Engineer: An arginine on one helix of our target, an HTH marR-type domain-containing protein, meets both CDR1 and CDR2 of the starting nanobody. Numbering is sequential along each chain, with no antibody scheme.

Target: MNISSGMVVAARHWRRICQSTLVNYGISEACAVPLLMIGRLGEGVRQVTVAHAAGMESPSLVRLLDQLCNAGYACRTEDPNDRRAKCLSLTDSGRELVQSVEAELVRLRGDVLAGISPADLEAALRVIRAFESAVQLPAVPS

Starting binder: DVQLQASGGGSVQAGGSLRLSCVASQNPYFFWSMGWYRQVPGSQRERVALIFGNIKIYAGSVEGRFTISRDNAKNSIYLQMNNLKPEDSAVYYCRATLYKIYWGQGTQVTVSS

Backbone model:
Amino acid sequence: MNISSGMVVAARHWRRICQSTLVNYGISEACAVPLLMIGRLGEGVRQVTVAHAAGMESPSLVRLLDQLCNAGYACRTEDPNDRRAKCLSLTDSGRELVQSVEAELVRLRGDVLAGISPADLEAALRVIRAFESAVQLPAVPS
Amino acid sequence: DVQLQASGGGSVQAGGSLRLSCVASQNPYFFWSMGWYRQVPGSQRERVALIFGNIKIYAGSVEGRFTISRDNAKNSIYLQMNNLKPEDSAVYYCRATLYKIYWGQGTQVTVSS
């Protein structure tokens, strides 16, 4: 299997591992994506920024955010400088959930990568960066 | 564990430039995001600029004047701050996110009119 097709297959397998783990926290993979993204991008992030980072259409994101808010994990507020923009943050329960899920994902990565030398990890990162650099993304508002 | 060392602060007159540096103990690519926050006394820290993968995010108040960049070979991120204004005066903190949030030591930026 060459590097490019191997990356596609590996990404699909990693997603399945993550999905199996997320069920233990009582959230769907679909809801986990925006939830984790709010934490990774920082609370107060604009909704359009989360949609861009997650590769998600706005109506799909709105539906998932509704579910997260109803479950008590997230909240939406208007941007004080632009009333049409929504900013996203986490509740205390949402922050605890994000921290627990992220910590578990770090453990899973550690297990998957056990026995891979630091030199091999760095080489793999160079390959990933080459593919990432082939697609230029614009800066987005915070 | 993870250590972030910020530097490059100082005093400058309005319209001037400064470049902040943050050196991480790990390659910046391992973090979900790295960036810069700033704080004036009595206020909460505010996001100034952030790198998430290939995405760069700026606060509206600094867009067009500040540029965030990453040098993975040097385990560093930078904030180039041009056309500085007195309201940019603050303590600037480097931040990185993995499973938790890591903060560097603050570096003071003072812009006089």

Analyst: The structures and every effect on binding here come from computation, not experiment. Each design mutates the template, meaning the best binder so far.

Engineer: Take F30W/Y58T. Binder Phe30 has no steady contact, and Tyr58 grazes target Val140 and Ser142. What affinity change is expected?

Analyst: A large decrease. No reliable bound arrangement emerges, so neither mutation can be singled out.

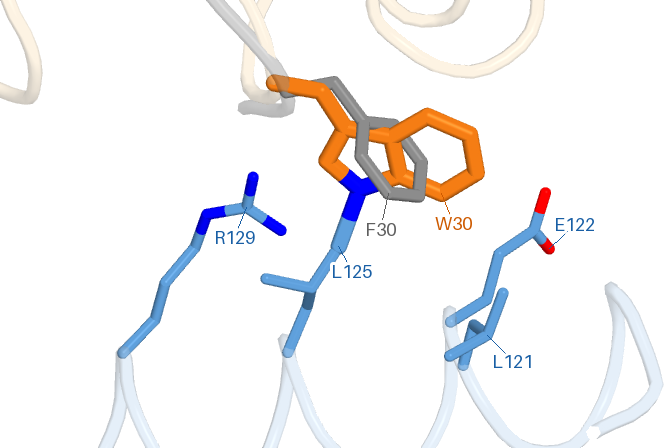
F30W near target Leu121, Glu122, Leu125 and Arg129, with the old side chain gray, the new orange and target residues blue. Throughout, dashed lines are the polar contacts of just the one model drawn; the discussion ignores those that don't recur across predictions.

Engineer: In CDR2, Asn54 rests against target Glu132 and Leu137. Is N54Q a predicted improvement?

Analyst: No, it's on par, and the template stays. Gln54 keeps only Glu132, to which binder Tyr29 now hydrogen bonds, so the changes may cancel.

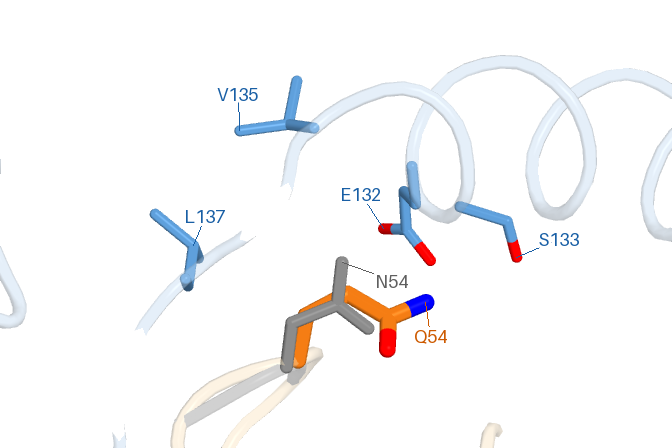
N54Q near target Glu132 and Leu137.

Engineer: In CDR3, Leu98 touches target Val106. What does L98Y do to the modelled strength of the complex?

Analyst: It weakens it. Tyr98 finds no steady partner, though binder Tyr29 gains target Glu122. Leucine probably fits the small hydrophobic valine better than a bulky ring does.

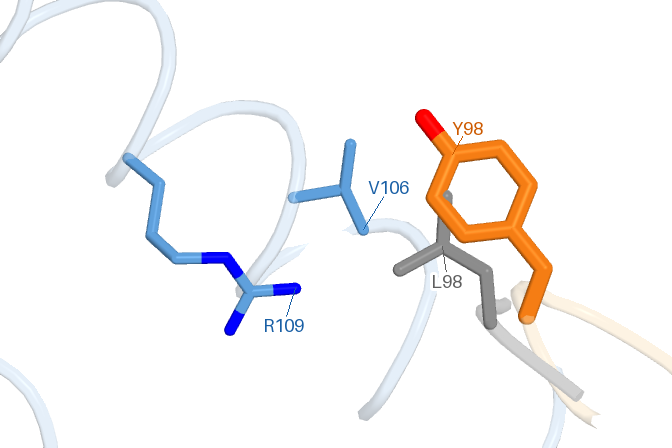
L98Y near target Val106 and Arg109.

Engineer: In CDR1, Trp32 lies against that arginine, target Arg40. How does W32N affect binding?

Analyst: Predicted strength increases, making this the template. Asn32 still touches Arg40 and adds a hydrogen bond to target Glu102. A compact amide seems to suit this charged patch.

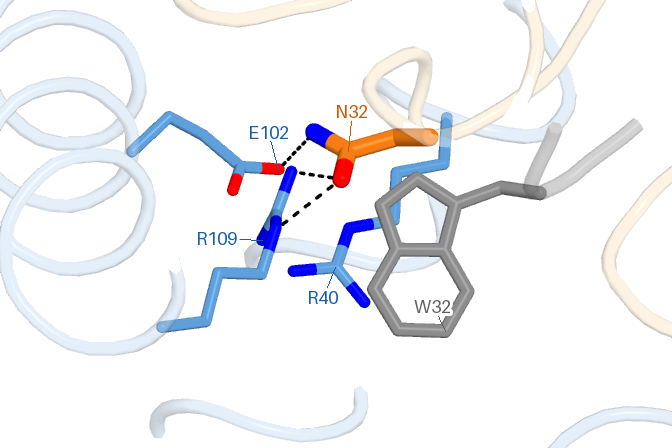
W32N beside target Arg40, Glu102 and Arg109.

Engineer: Binder Arg95 hydrogen bonds to the backbone of target Gly39. What is the expected affinity change for R95D?

Analyst: A decrease. Asp95 has no lasting contact, and binder Phe52 loses target Ala53. Aspartate is short and cannot donate to a backbone carbonyl, which likely explains the loss.

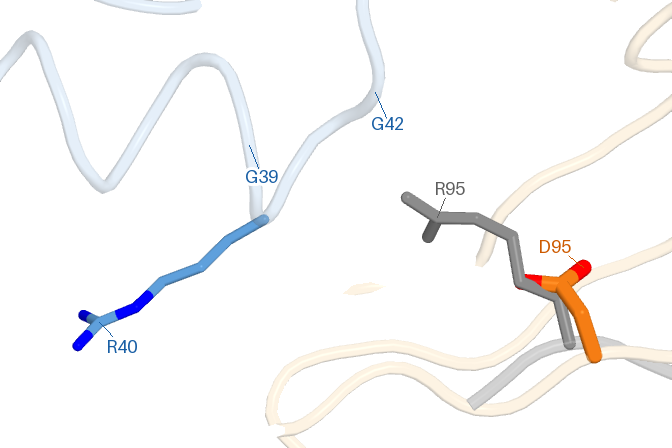
R95D near target Gly39, Arg40 and Gly42.

Engineer: Binder Asn54 now bonds to target Arg129, Ile57 touches target Thr49, and Ala59 has no steady partner. Does N54D/I57H/A59L improve on the template?

Analyst: No, it's predicted to be a large step backward. The binder cannot be placed with confidence, leaving the cause unresolved.

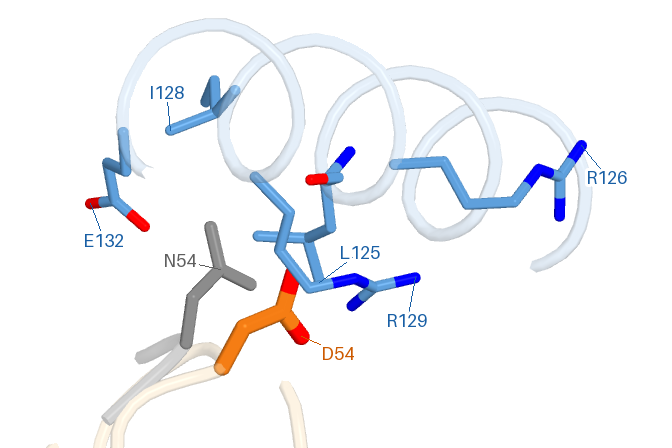
N54D, laid onto the earlier design's pose, near target Arg129 and Glu132.

Engineer: Binder Tyr29 contacts target Glu122 and Leu125, while Leu50 meets target Leu41. What does Y29F/L50K do to the complex?

Analyst: It greatly weakens it in the prediction, with no dependable pose. A charge against hydrophobic Leu41 could be costly, but the mutations aren't separated.

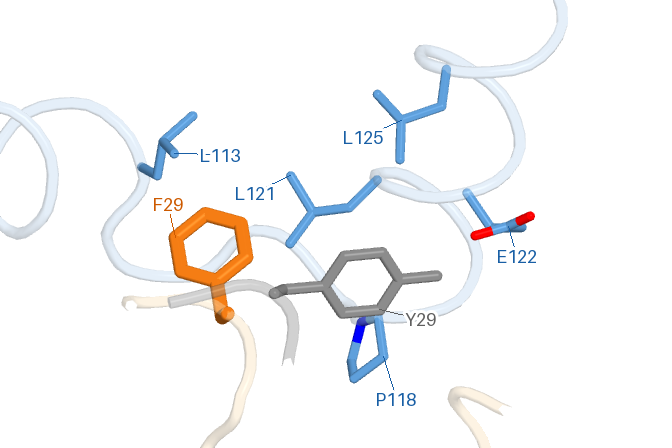
Y29F, laid onto the earlier design's pose, near target Leu121, Glu122 and Leu125.

Engineer: Binder Ile55 sits against target Ala53. What is the impact of I55L?

Analyst: Computed binding strength increases, and I55L is carried forward. Leu55 reaches target His52 as well as Ala53, and binder Asn54 gains a bond to the target's Arg129 backbone. Moving the side chain's branch point apparently improves the fit.

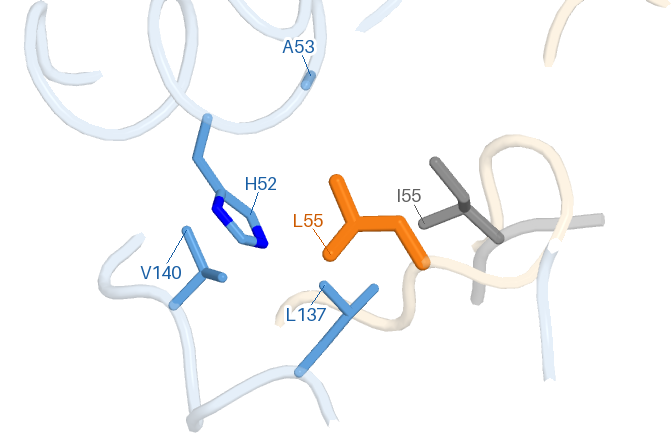
I55L beside target His52 and Ala53.

Engineer: Binder Asn32 touches target Arg40 and now bonds to target Glu102 and Arg109. What affinity change is expected from N32Y?

Analyst: A decrease, although Tyr32 hydrogen bonds to all three. Binder Asn54 loses its bond to the target's Arg129 backbone, so the larger ring may shift the binder unfavorably.

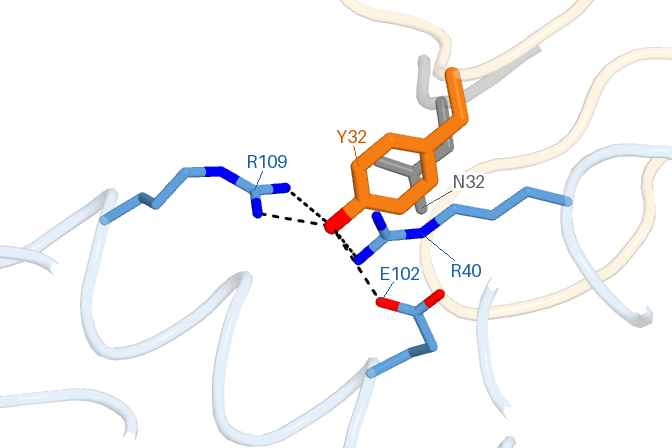
N32Y beside target Arg40, Glu102 and Arg109.

Engineer: Binder Gly53 has no steady contact, Leu98 meets target Val106, and Tyr99 meets target Glu102 and Ala103. Is G53K/L98K/Y99H an improvement?

Analyst: No, it's a predicted step backward. Lys53 finds no partner, Lys98 keeps Val106, and His99 keeps only Ala103. Binder Phe30 gains target Leu125, but binder Asn32 and Asn54 lose hydrogen bonds. Those losses may matter, though no single mutation can be blamed.

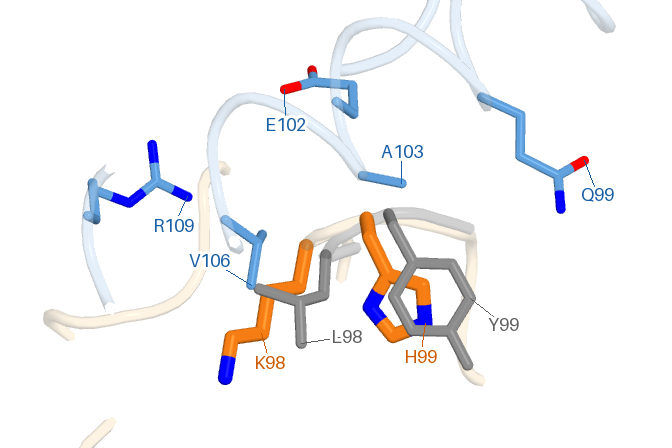
Y99H and L98K near target Glu102, Ala103 and Val106.

Engineer: Binder Ser33 hydrogen bonds to the backbone of target Arg40. What does S33Y do to the modelled complex?

Analyst: It weakens it severely, and no convincing pose remains. Serine's short reach puts it close to the target backbone, where a ring probably has no room.

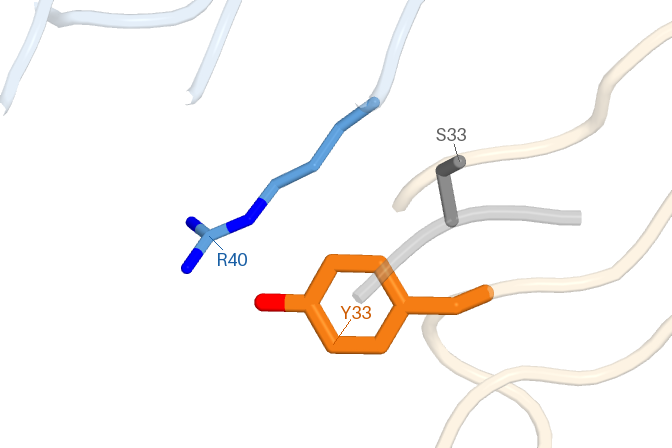
S33Y beside target Arg40.

Engineer: Binder Asn54 bonds to target Arg129 and Ser133 and touches Glu132, while binder Tyr99 lies on target Glu102 and Ala103. How does N54S/Y99S affect binding?

Analyst: Predicted strength increases, and both mutations enter the template. Ser54 hydrogen bonds to Glu132, and Ser99 retains only Ala103. Smaller side chains may let the loops settle, but the contacts don't reveal which mutation helps.

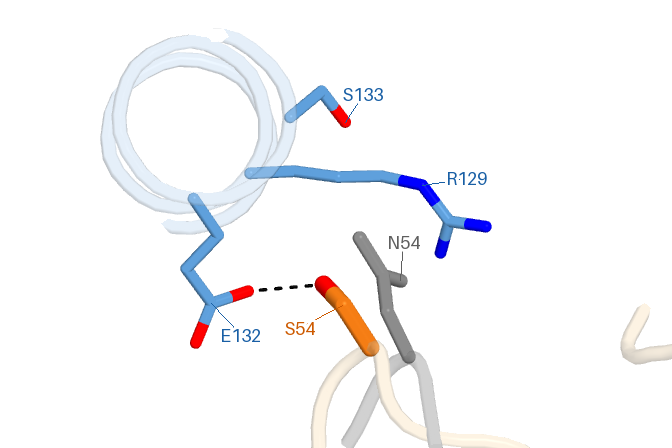
N54S near target Arg129, Glu132 and Ser133.

Engineer: Binder Ile57 rests on target Thr49. What is the expected affinity change for I57L?

Analyst: None to speak of, so isoleucine stays. Leu57 keeps Thr49, though binder Arg47 loses target Val45. Either hydrophobic isomer seems adequate.

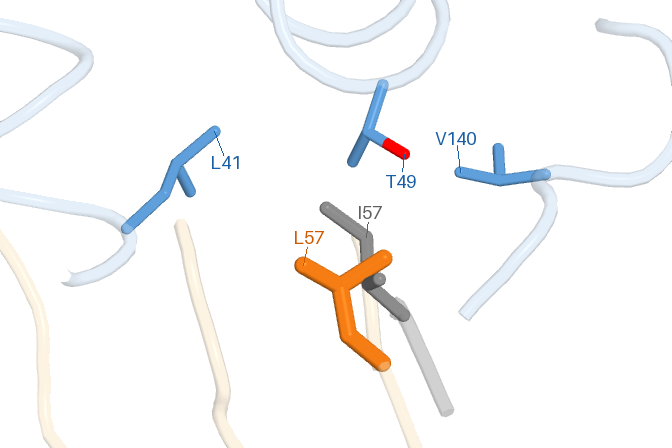
I57L near target Leu41, Thr49 and Val140.

Engineer: Binder Tyr29 touches target Leu125 and bonds to Arg129, while binder Asn32 touches target Arg40 and bridges Glu102 and Arg109. Does Y29F/N32S improve predicted binding?

Analyst: No, it's a step backward. Phe29 lies against target Leu121 and Leu125, and Ser32 keeps Arg40, but both positions lose their hydrogen bonds. Phenylalanine lacks the hydroxyl and serine is probably too short, so either could contribute.

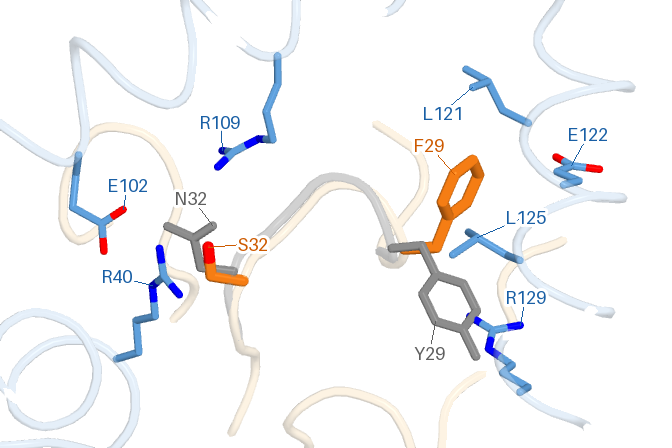
Y29F and N32S near target Arg40, Glu102, Arg109, Leu125 and Arg129.

Engineer: Binder Phe52 nestles among target Met37, Arg40, Leu41 and Ala53. What does F52V do to the complex?

Analyst: Nothing notable to its computed strength, and the template stands. Val52 keeps only Leu41, and binder Asn27 loses its bond to target Glu122. New packing by binder Tyr29, Ser33 and Ser54 may compensate.

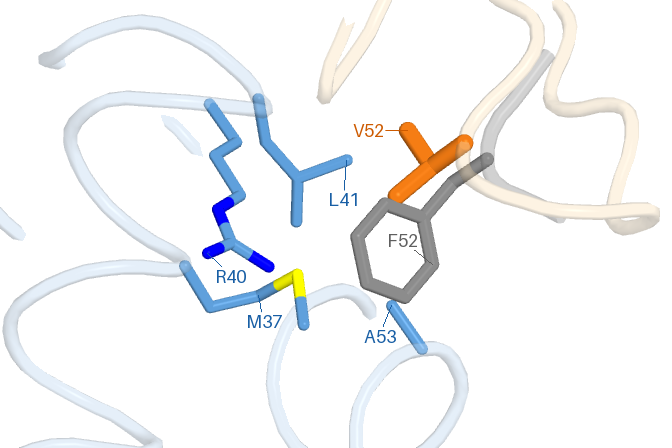
F52V among target Met37, Arg40, Leu41 and Ala53.

Engineer: With Phe52 in that same spot, binder Phe30 skims target Arg109, and Thr97 brushes target Gly39 and Arg40. What affinity change is expected for F30W/F52Y/T97F?

Analyst: An increase, and all three are kept. Trp30 touches target Leu113 and bonds through its own backbone to Arg109. Tyr52 gives up target Ala53 but adds a hydrogen bond to Arg40, and Phe97 covers target Gly39, Arg40 and Glu102. The extra aromatic packing plausibly outweighs bonds lost by binder Asn27 and Arg95, though no mutation earns the credit alone. F30W is evidently tolerated here, suggesting that the earlier F30W/Y58T result reflects Y58T or the different template.

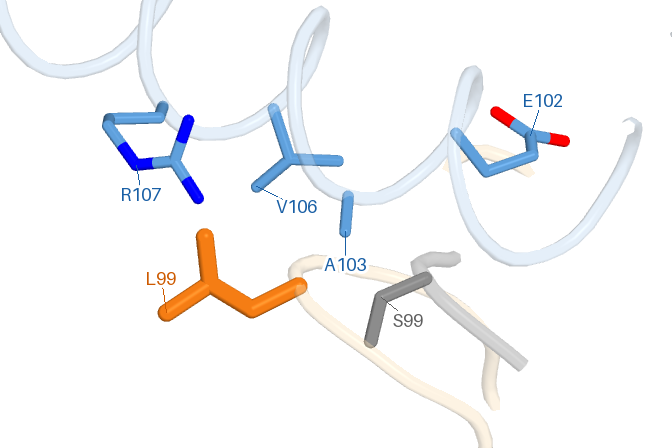
S99L near target Glu102, Ala103, Val106 and Arg107.

Engineer: Set that design aside for a moment, because S33D/S54T/S99L comes just before it, on the template that still has Phe30, Phe52 and Thr97. There, binder Ser33 bonds to the target's Arg40 backbone, Ser54 bonds to target Glu132, and Ser99 touches target Ala103. What is its impact?

Analyst: Predicted binding strength falls sharply, with no trustworthy pose. Aspartate may be unable to replace Ser33's bond, but the cause isn't isolated. None of these mutations is kept, so F30W/F52Y/T97F builds on the unchanged template.

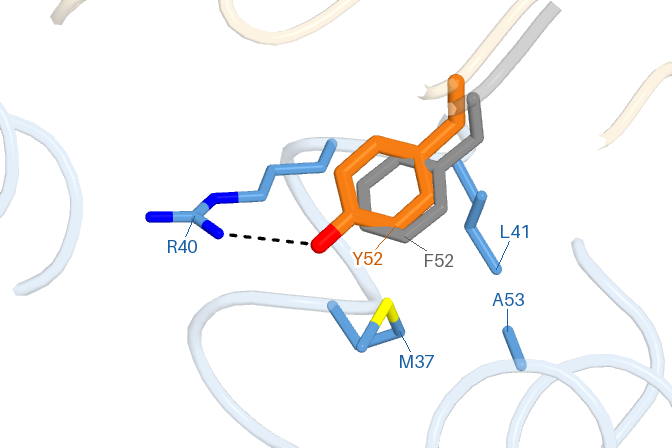
F52Y among target Met37, Arg40, Leu41 and Ala53.

Engineer: Which design is best overall?

Analyst: F30W/W32N/F52Y/N54S/I55L/T97F/Y99S, which has a confidently modelled interface and is predicted to bind far better than the start.

Final binder: DVQLQASGGGSVQAGGSLRLSCVASQNPYWFNSMGWYRQVPGSQRERVALIYGSLKIYAGSVEGRFTISRDNAKNSIYLQMNNLKPEDSAVYYCRAFLSKIYWGQGTQVTVSS

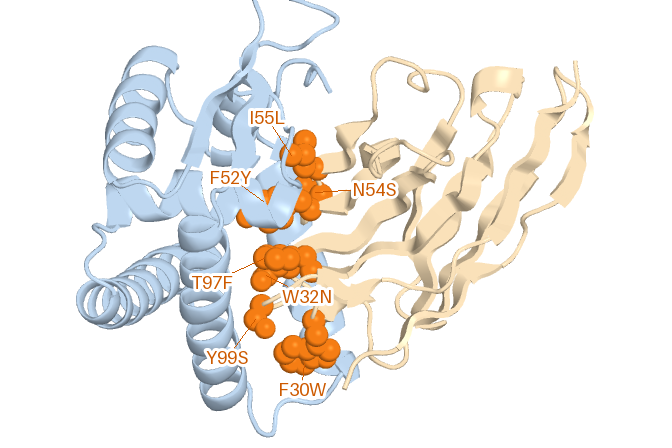
The final complex, with the target pale blue, the binder pale orange and side chains that differ from the start as orange spheres.

Engineer: What does this target want from a binder?

Analyst: The predictions favor surrounding target Arg40, with a small hydrogen bonding serine at binder position 33 and a compact amide at 32 that reaches target Glu102 and Arg109. Aromatics at binder positions 30, 52 and 97 are favored as a group, as are serines at 54 and 99. Binder Arg95 supplies a long donor to the target backbone, while leucines at 50, 55 and 98 meet target Leu41, Ala53 and Val106 respectively. Binder position 57 accepts isoleucine or leucine.

The predictions argue against bulky rings at binder positions 32, 33 and 98, and against aspartate at 95. Lysine at 50 is suspect, though it appears only alongside another mutation.